# Mutating a minibinder against RraB

An aspartate on a beta strand, offering its negative charge beside a pair of phenylalanines, was the most distinctive residue of this site. The target was RraB, the ribonuclease E inhibitor from Pseudoalteromonas carrageenovora, and the binder was an 87-residue minibinder. All structures and binding effects here were computed, not measured.

Target sequence: MNPDLNSINNVFAKMDSNDWGISGDLKWGFFFFSSEKGYLDQIFLELKEHSYVVENIYQNENHEWILQVSKIEVLEPEKLYRRCLAFNQLAETYNAYFDGWDVGNSV

Starting binder: NLEINPEGEVILRFASEEELRAGLARSLDDLAEAVARGARRIVLTSADGVRVELFVDDQGEPNVIRIQVPAEIRALAHELVRRVRAQ

Co-folded model of the target and the binder:
């Protein structure tokens, strides 16, 4: 994906105006794609060492494999931006594609 | 034929988490089409406290702001993001 710091800042501003508690822990989700499950398994093995949890690994109707991981942590806009850049690099290492993120309450 | 309000929003309300899951799954194409018709924000809520928000930023990129849901609903919300991008 192509992360944009201004877009991330806007999301944080919207969460703050809705009282999401952006200074505390939130559940951050990240999505990886590959034509082969084995590449996603390798990404998970690396992410497991950094306390990520696998939420789901599945194949969509286009026969693409998707890895959905999450981590409960405090992020700031610059940290999320750098995380997206790092995940682009991780995905490229394993013939995969980093496709984005989402956020939710930890509870 | 989902209605976009004057503020550019599509707002859907469900009686429960399960009805929200089923409704989102049925409505993926209609919600993506609403974004193509100019919707900038999608909000799905349930009476038992589940909330999913998606908005489209100034660059046209869909973002999900809030998910208090099982992995299945998070996966459906991400599938909506993918369909919005594909248009």
């Amino acid at each position: 994906m192509n992360p944009d710091l201004n877009s991330i800042n806007n999301v944080f501003a919207k969460m703050d105006s809705n009282d999401w508690g952006i200074s505390g822990d939130l559940k951050w989700g990240f999505f990886f794609f590959s034509s082969e499950k084995g590449y996603l398994d390798q990404i998970f093995l690396e992410l497991k060492e950094h306390s990520y949890v696998v939420e789901n690994i599945y194949q969509n109707e286009n026969h693409e494999w998707i890895l959905q991981v999450s981590k409960i942590e405090v992020l700031e806009p610059e940290k999320l931006y750098r995380r997206c850049l790092a995940f682009n690099q991780l995905a490229e290492t394993y013939n995969a594609y980093f496709d984005g993120w989402d956020v939710g309450n930890s509870v | 034929n989902l209605e976009i309000n004057p503020e550019g929003e599509v707002i859907l309300r469900f009686a429960s988490e399960e009805e929200l899951r089923a409704g989102l799954a049925r409505s993926l194409d209609d919600l993506a089409e609403a974004v193509a018709r100019g919707a900038r924000r999608i909000v799905l809520t349930s009476a038992d406290g589940v909330r999913v928000e998606l908005f489209v930023d100034d660059q046209g990129e869909p973002n999900v702001i809030r998910i208090q849901v099982p992995a299945e609903i998070r996966a459906l919300a991400h599938e909506l993001v993918r369909r919005v991008r594909a248009q």

In the starting model, the binder's second helix lay across the target's strands, with His78, Arg82 and Arg85 gathered around that aspartate, target Asp99. The binder's third and fourth strands met a helical patch that included target Ser7, Val11 and Lys14. Each round mutated the best design so far, called the baseline, and was compared with it.

## Round 1: A71T

A71T was predicted to leave binding about the same. Ala71, in the binder's second helix, had rested against target Glu55. Threonine kept that contact, added a hydrogen bond to it and reached target Asn56. An exposed hydrogen bond may gain little over one to water, and the mutation was not kept.

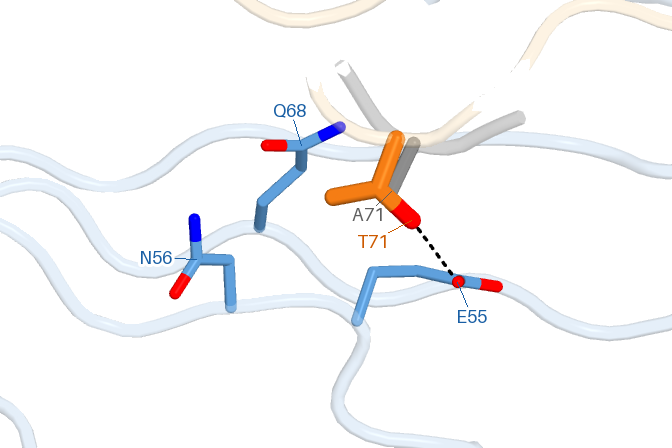
A71T near target Glu55, Asn56 and Gln68, with the old side chain gray, the new one orange and target residues blue. Each close-up shows one of several predicted models, with close polar atoms joined by dashes; the text goes by what most predictions agree on, which may be fewer bonds.

## Round 2: A71Y

With A71Y, the design was predicted to bind worse. The alanine's contact with target Glu55 gave way to a complex that could not be modelled reliably. Since threonine had fitted, the ring was perhaps too bulky. The baseline stood.

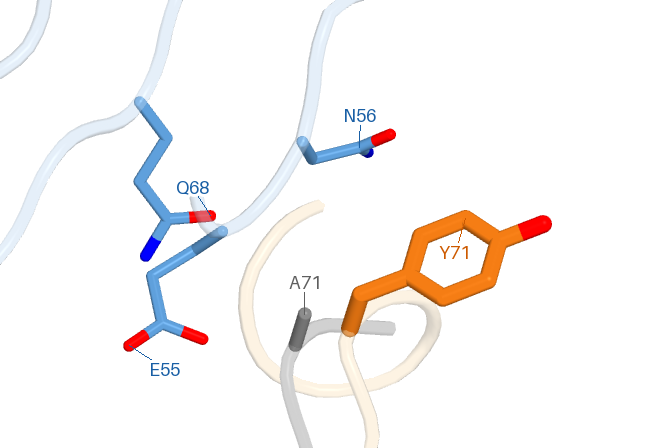
A71Y beside target Glu55, Asn56 and Gln68.

## Round 3: F55Y

F55Y was expected to have little effect on affinity. On the binder's third strand, Phe55 had covered target Val11 and Lys14, whereas tyrosine touched only the lysine. The added hydroxyl seemed tolerable but brought no benefit, so phenylalanine stayed.

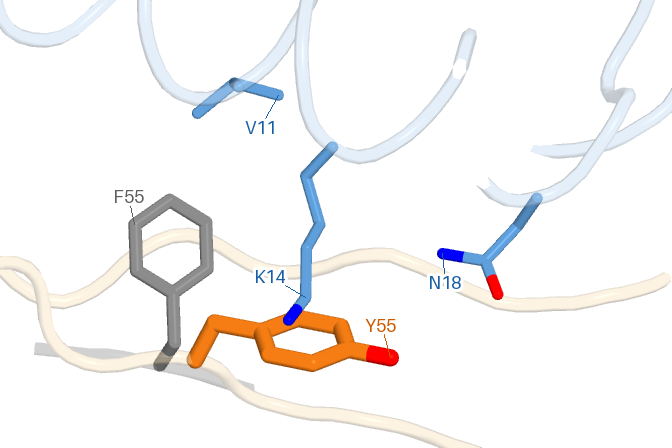
F55Y with target Val11, Lys14 and Asn18.

## Round 4: F55R

F55R was predicted to bind much more weakly and was dropped. No dependable pose emerged. Arginine would replace the ring against target Val11 with a positive charge near target Lys14, which may explain why it fared worse than either aromatic residue.

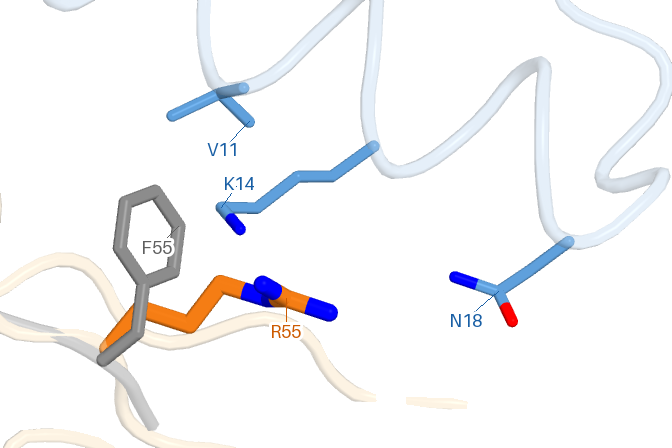
The F55R variant laid onto the earlier design's pose, near target Val11, Lys14 and Asn18.

## Round 5: A75M

Predicted binding held level with A75M. At this position in the binder's second helix, both alanine and methionine leaned on target Tyr58, and the longer chain found no new partner. Elsewhere, target Val11 gained contact with binder Ile65 and lost it with binder Phe55. Alanine was retained.

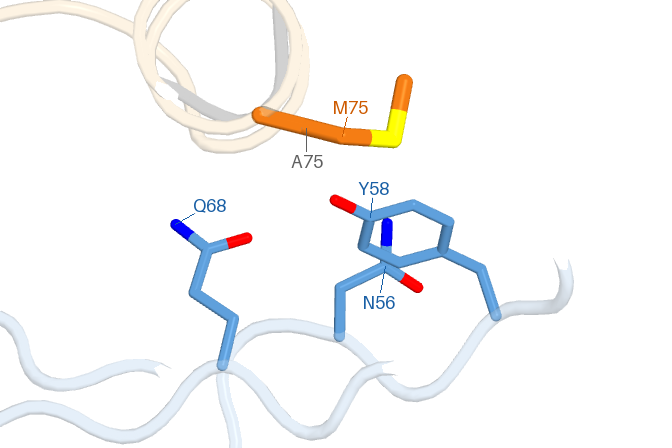
A75M among target Asn56, Tyr58 and Gln68.

## Round 6: R82E

R82E was expected to reduce affinity. The binder's helical Arg82 had lain against target Phe33 and formed salt bridges with target Glu64 and Asp99. The glutamate variant's placement was uncertain, but an acid facing those acids would probably be repelled. It was discarded.

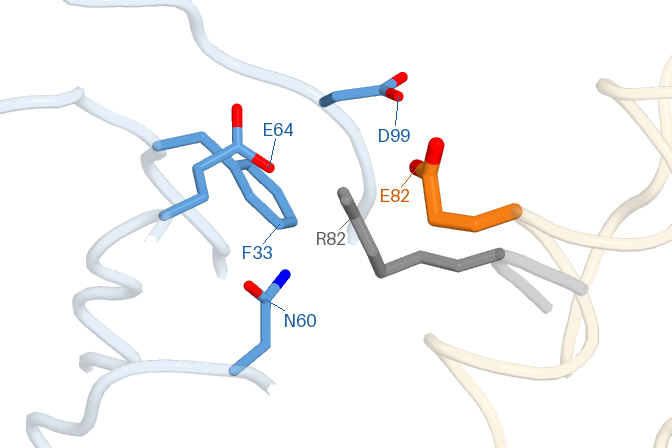
R82E with target Phe33, Asn60, Glu64 and Asp99.

## Round 7: F55Y and R74H

Together, F55Y and R74H were predicted to bind worse, and neither was kept. Binder Phe55 had contacted target Val11 and Lys14, while Arg74, in the second helix, had paired with target Asp102. The variant gave no trustworthy pose. F55Y alone had been neutral, so suspicion fell on the shorter, mostly uncharged histidine, although a joint effect remained possible.

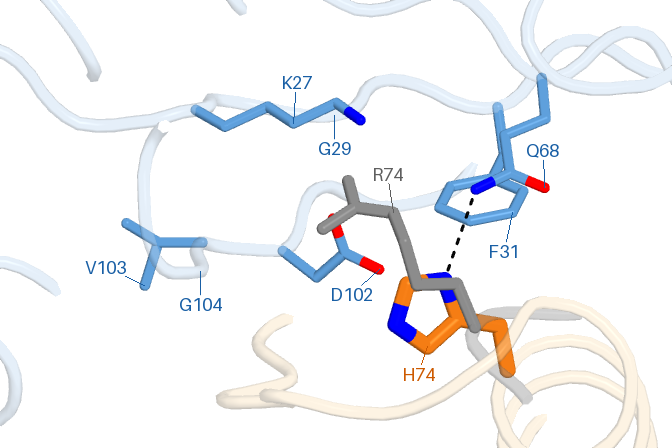
R74H near target Lys27, Phe31 and Asp102.

## Round 8: I67N

I67N was predicted to bind far better and became the baseline. On the binder's fourth strand, isoleucine and asparagine alike only grazed target Trp20 and Asn105, so local contacts did not explain the gain.

The differences lay elsewhere. Binder Glu53 formed a salt bridge with target Lys14, and binder Ile65 reached target Val11. Less favorably, binder Arg41 approached the like-charged Lys14, and binder Arg74 lost its bridge to target Asp102. The mutation may have subtly changed how the strands settled.

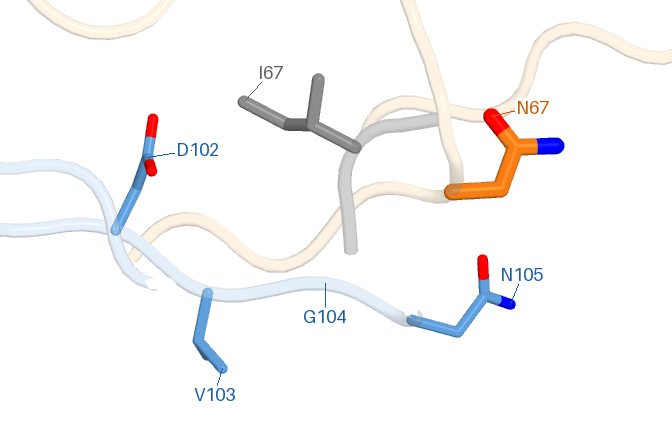
I67N alongside target Asp102, Val103, Gly104 and Asn105.

## Round 9: D57L and Q59L

The pair D57L and Q59L was expected to reduce affinity. Asp57, on the binder's third strand, had hydrogen-bonded to target Ser7 and touched target Asn10; its replacement met target Lys14 instead. In the adjoining loop, Gln59 had skimmed target Asp4, Asn6 and Ser7, while leucine had no lasting partner.

The pose shifted, separating binder Glu53 from target Lys14 and binder Phe55 from target Val11. Losing a polar anchor was a plausible cause, but neither mutation was isolated. Both were dropped.

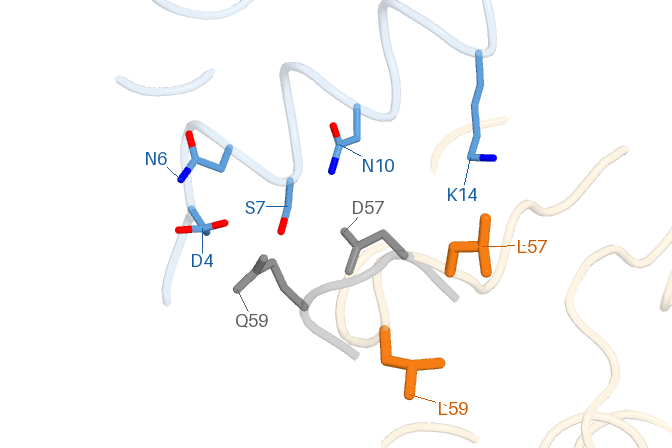
D57L and Q59L near target Asp4, Asn6, Ser7, Asn10 and Lys14.

## Round 10: H78F

H78F was predicted to bind far more weakly. In the binder's second helix, His78 had nestled against target Phe31, Phe33, Asp99 and Gly100, with a hydrogen bond to Asp99. Phenylalanine had the same neighbors but could not make that bond, probably leaving the carboxylate covered and short of a partner. Binder Arg66 also lost a hydrogen bond to the backbone of target Lys27, though binder Arg74 regained target Asp102. Histidine stayed.

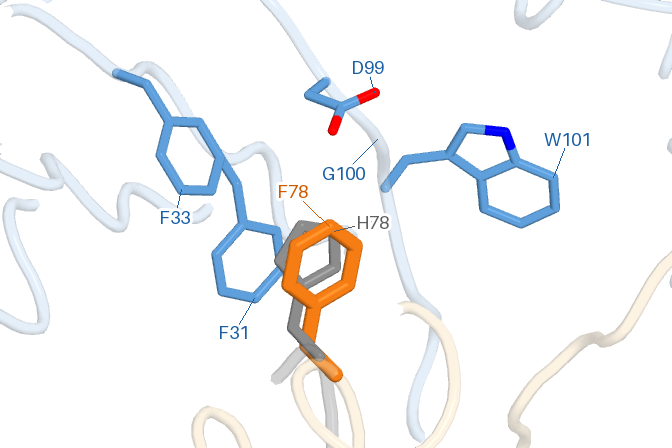
H78F against target Phe31, Phe33, Asp99 and Gly100.

## Round 11: R82K

R82K was expected to reduce affinity sharply and was not kept. In this baseline, binder Arg82 touched target Phe33, bridged target Glu64 and Asp99, and hydrogen-bonded to target Tyr97. Lysine preserved only the Glu64 bridge. Positive charge alone seemed insufficient, presumably because arginine's broad, flat guanidinium group can serve several partners at once.

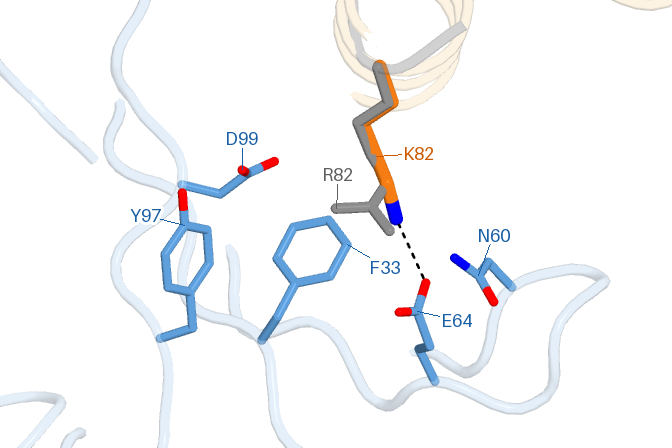
R82K with target Phe33, Glu64, Tyr97 and Asp99.

## Round 12: R66W

R66W was predicted to bind more tightly and was carried forward. Arg66, on the binder's fourth strand, had formed a salt bridge with target Asp102 and a hydrogen bond to the backbone of target Lys27. It had also lain along target Val103 and Gly104, pairing backbones with Val103.

Tryptophan spread over all of these target residues, hydrogen-bonded to Asp102 and extended the backbone pairing to Asn105. A broad ring with a hydrogen-bond donor apparently suited this strand edge better than a flexible cation, even though binder Ile65 lost touch with target Val11.

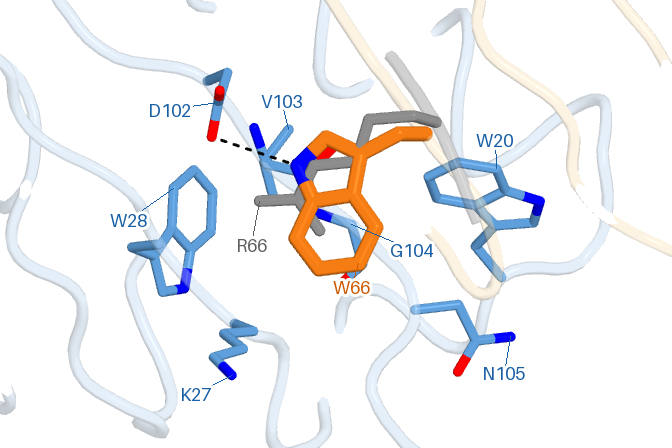
R66W beside target Lys27, Asp102, Val103, Gly104 and Asn105.

## Round 13: H78F

On the baseline containing Trp66, H78F was predicted to bind worse. Phenylalanine retained the contacts with target Phe31, Phe33 and Asp99 and added Gly100, but again gave up the hydrogen bond to Asp99. The repeated result suggested that ring packing could not replace that bond, and histidine remained.

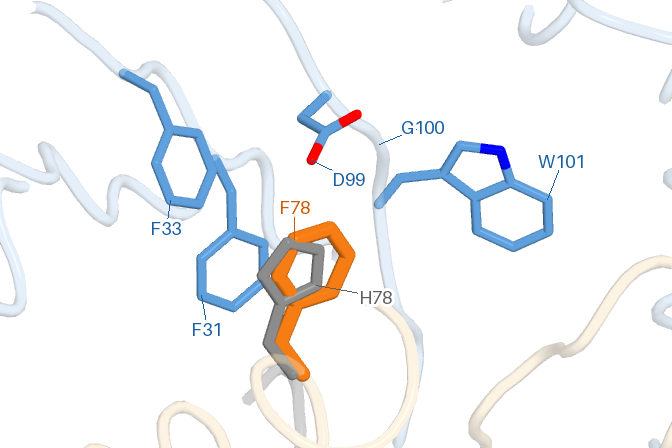
H78F among target Phe31, Phe33, Asp99, Gly100 and Trp101.

## Round 14: N63V

N63V made no clear difference to predicted binding. Asn63, on the binder's fourth strand, had touched target Val11, and valine reached target Trp101 as well. The extra nonpolar contact brought no evident advantage, so the baseline was unchanged.

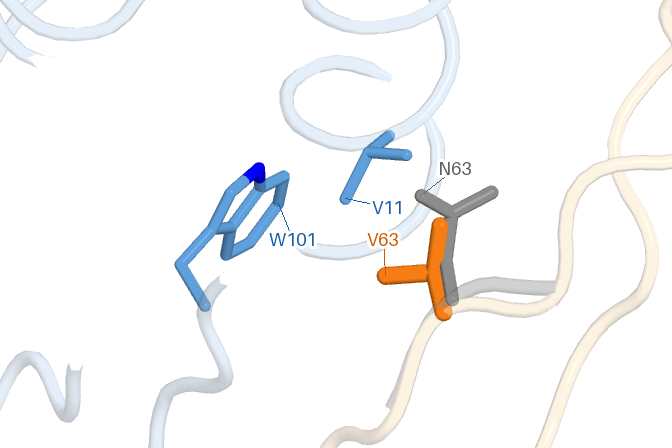
N63V near target Val11 and Trp101.

## Round 15: R82A

The R82A design was predicted to bind much worse and was set aside. Alanine could reach none of the arginine's partners, target Phe33, Glu64, Tyr97 and Asp99. Binder His78 also moved from target Phe33 and Asp99 to Asp102. Taken with the glutamate and lysine results, this suggested that Arg82 both gripped the acidic patch and helped position the histidine.

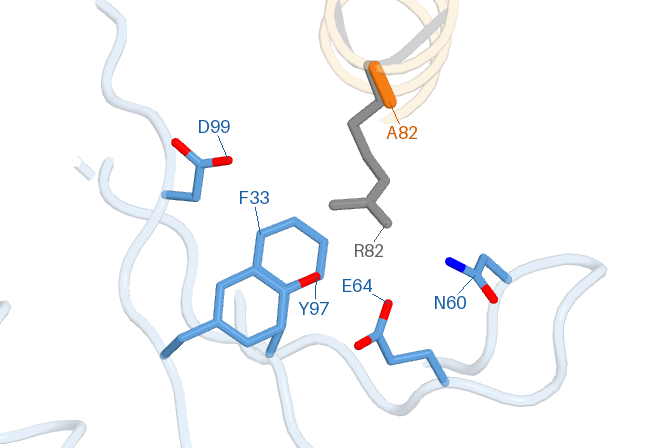
R82A with target Phe33, Glu64, Tyr97 and Asp99.

## Round 16: Q59Y and R74I

Combining Q59Y with R74I was expected to reduce affinity. In the binder loop, Gln59 had brushed target Asp4 and Ser7, while tyrosine settled against target Asn6. Binder Arg74 had by now paired with target Glu55, close to the like-charged target Lys27; isoleucine instead contacted target Phe31 and Asp102.

Binder His78 lost target Phe33 and its hydrogen bond to Asp99. That disturbance or the missing salt bridge might explain the result, but the mutations could not be separated. Neither was kept.

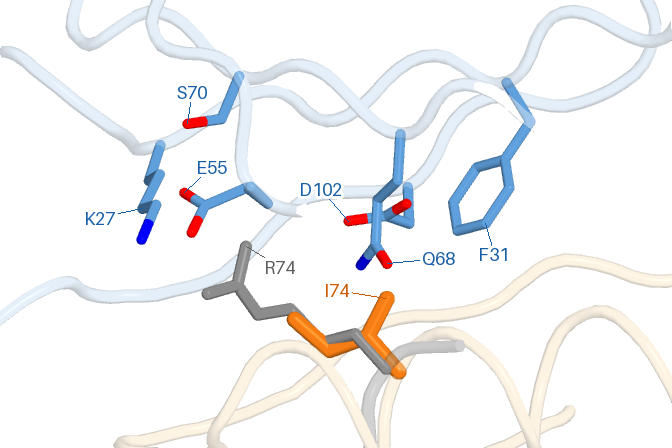
R74I near target Lys27, Phe31, Glu55 and Asp102.

## Round 17: R41Q

R41Q was predicted to bind about as well as the baseline. On the binder's second strand, Arg41 had placed a positive charge near target Lys14, and glutamine replaced this with a hydrogen bond. The repulsion may have been mild, with binder Glu53 also close to the lysine. Arginine stayed.

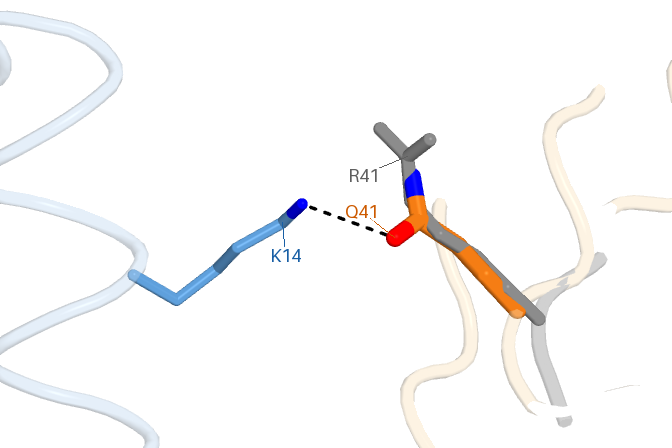
R41Q beside target Lys14.

## Round 18: Q59L and A75V

Expected affinity was essentially unchanged by Q59L with A75V, and the baseline stood. Leucine turned the binder loop's glancing contact with target Asp4 into a firmer one, while valine met target Tyr58 just as alanine had. The tolerance of Leu59 here pointed toward D57L as the likelier problem in round 9, though the backgrounds differed.

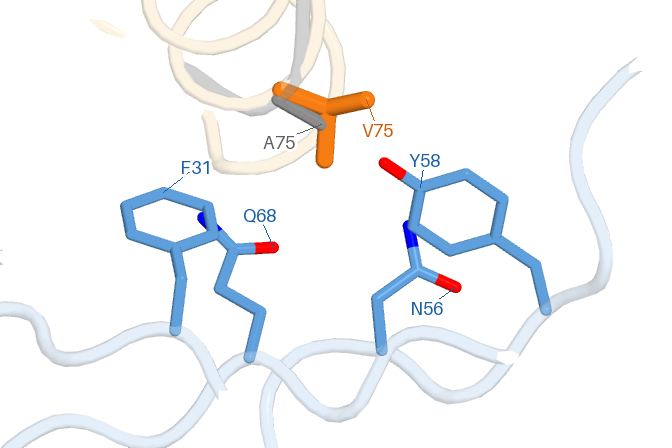
A75V with target Phe31, Asn56, Tyr58 and Gln68.

## Round 19: N63H and Q68G

N63H with Q68G was expected to enhance affinity, and both were kept. Binder His63 retained the asparagine's contact with target Val11 and added target Ser7. In the loop after the fourth strand, binder Gln68 had scarcely reached target Asn105 and Val107, whereas glycine formed a backbone hydrogen bond with Asn105. Binder Asp57 also gained contact with target Asn10. Glycine's flexibility may have extended the strand pairing while histidine covered more of the helical patch, but neither could be credited alone.

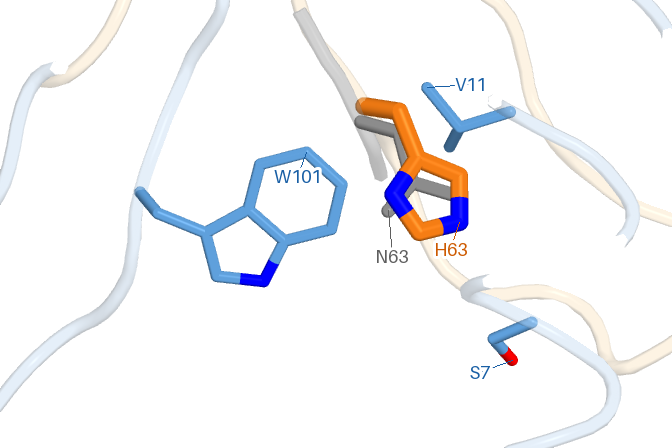
N63H near target Ser7, Val11 and Trp101.

## The resulting design

The best design carried N63H, R66W, I67N and Q68G. It was predicted to bind far better than the starting binder, and its interface was modelled with confidence.

Final binder: NLEINPEGEVILRFASEEELRAGLARSLDDLAEAVARGARRIVLTSADGVRVELFVDDQGEPHVIWNGVPAEIRALAHELVRRVRAQ

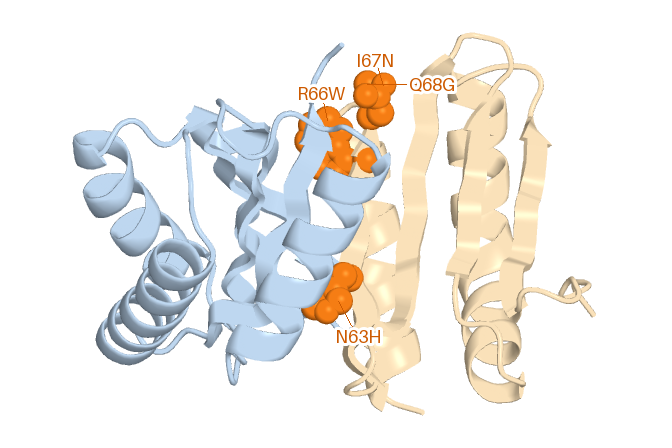
The whole final complex, with the target pale blue, the binder pale orange and side chains that differ from the start as orange spheres.

## What this target wants from a binder

Around target Asp99 and the neighboring phenylalanines, the predictions favored histidine at binder position 78, supplying a ring and a hydrogen bond, and arginine at 82, spanning target Glu64 and Asp99. They disfavored phenylalanine at 78 and lysine, alanine or glutamate at 82.

Along the target strand from Asp102 to Asn105, they favored backbone pairing and tryptophan at binder position 66. Asparagine at 67 gave the largest predicted step, for unclear reasons, and glycine at 68 was supported only together with histidine at 63.

At the target's helical patch, the models favored an aromatic residue at binder position 55, with Glu53 opposite target Lys14 and, more tentatively, Asp57 bonded to target Ser7. Binder positions 41, 59 and 75 tolerated some change without predicted gain. The predictions argued against arginine at 55 and a bulky ring at 71 and, from paired mutations only, against replacing binder Arg74.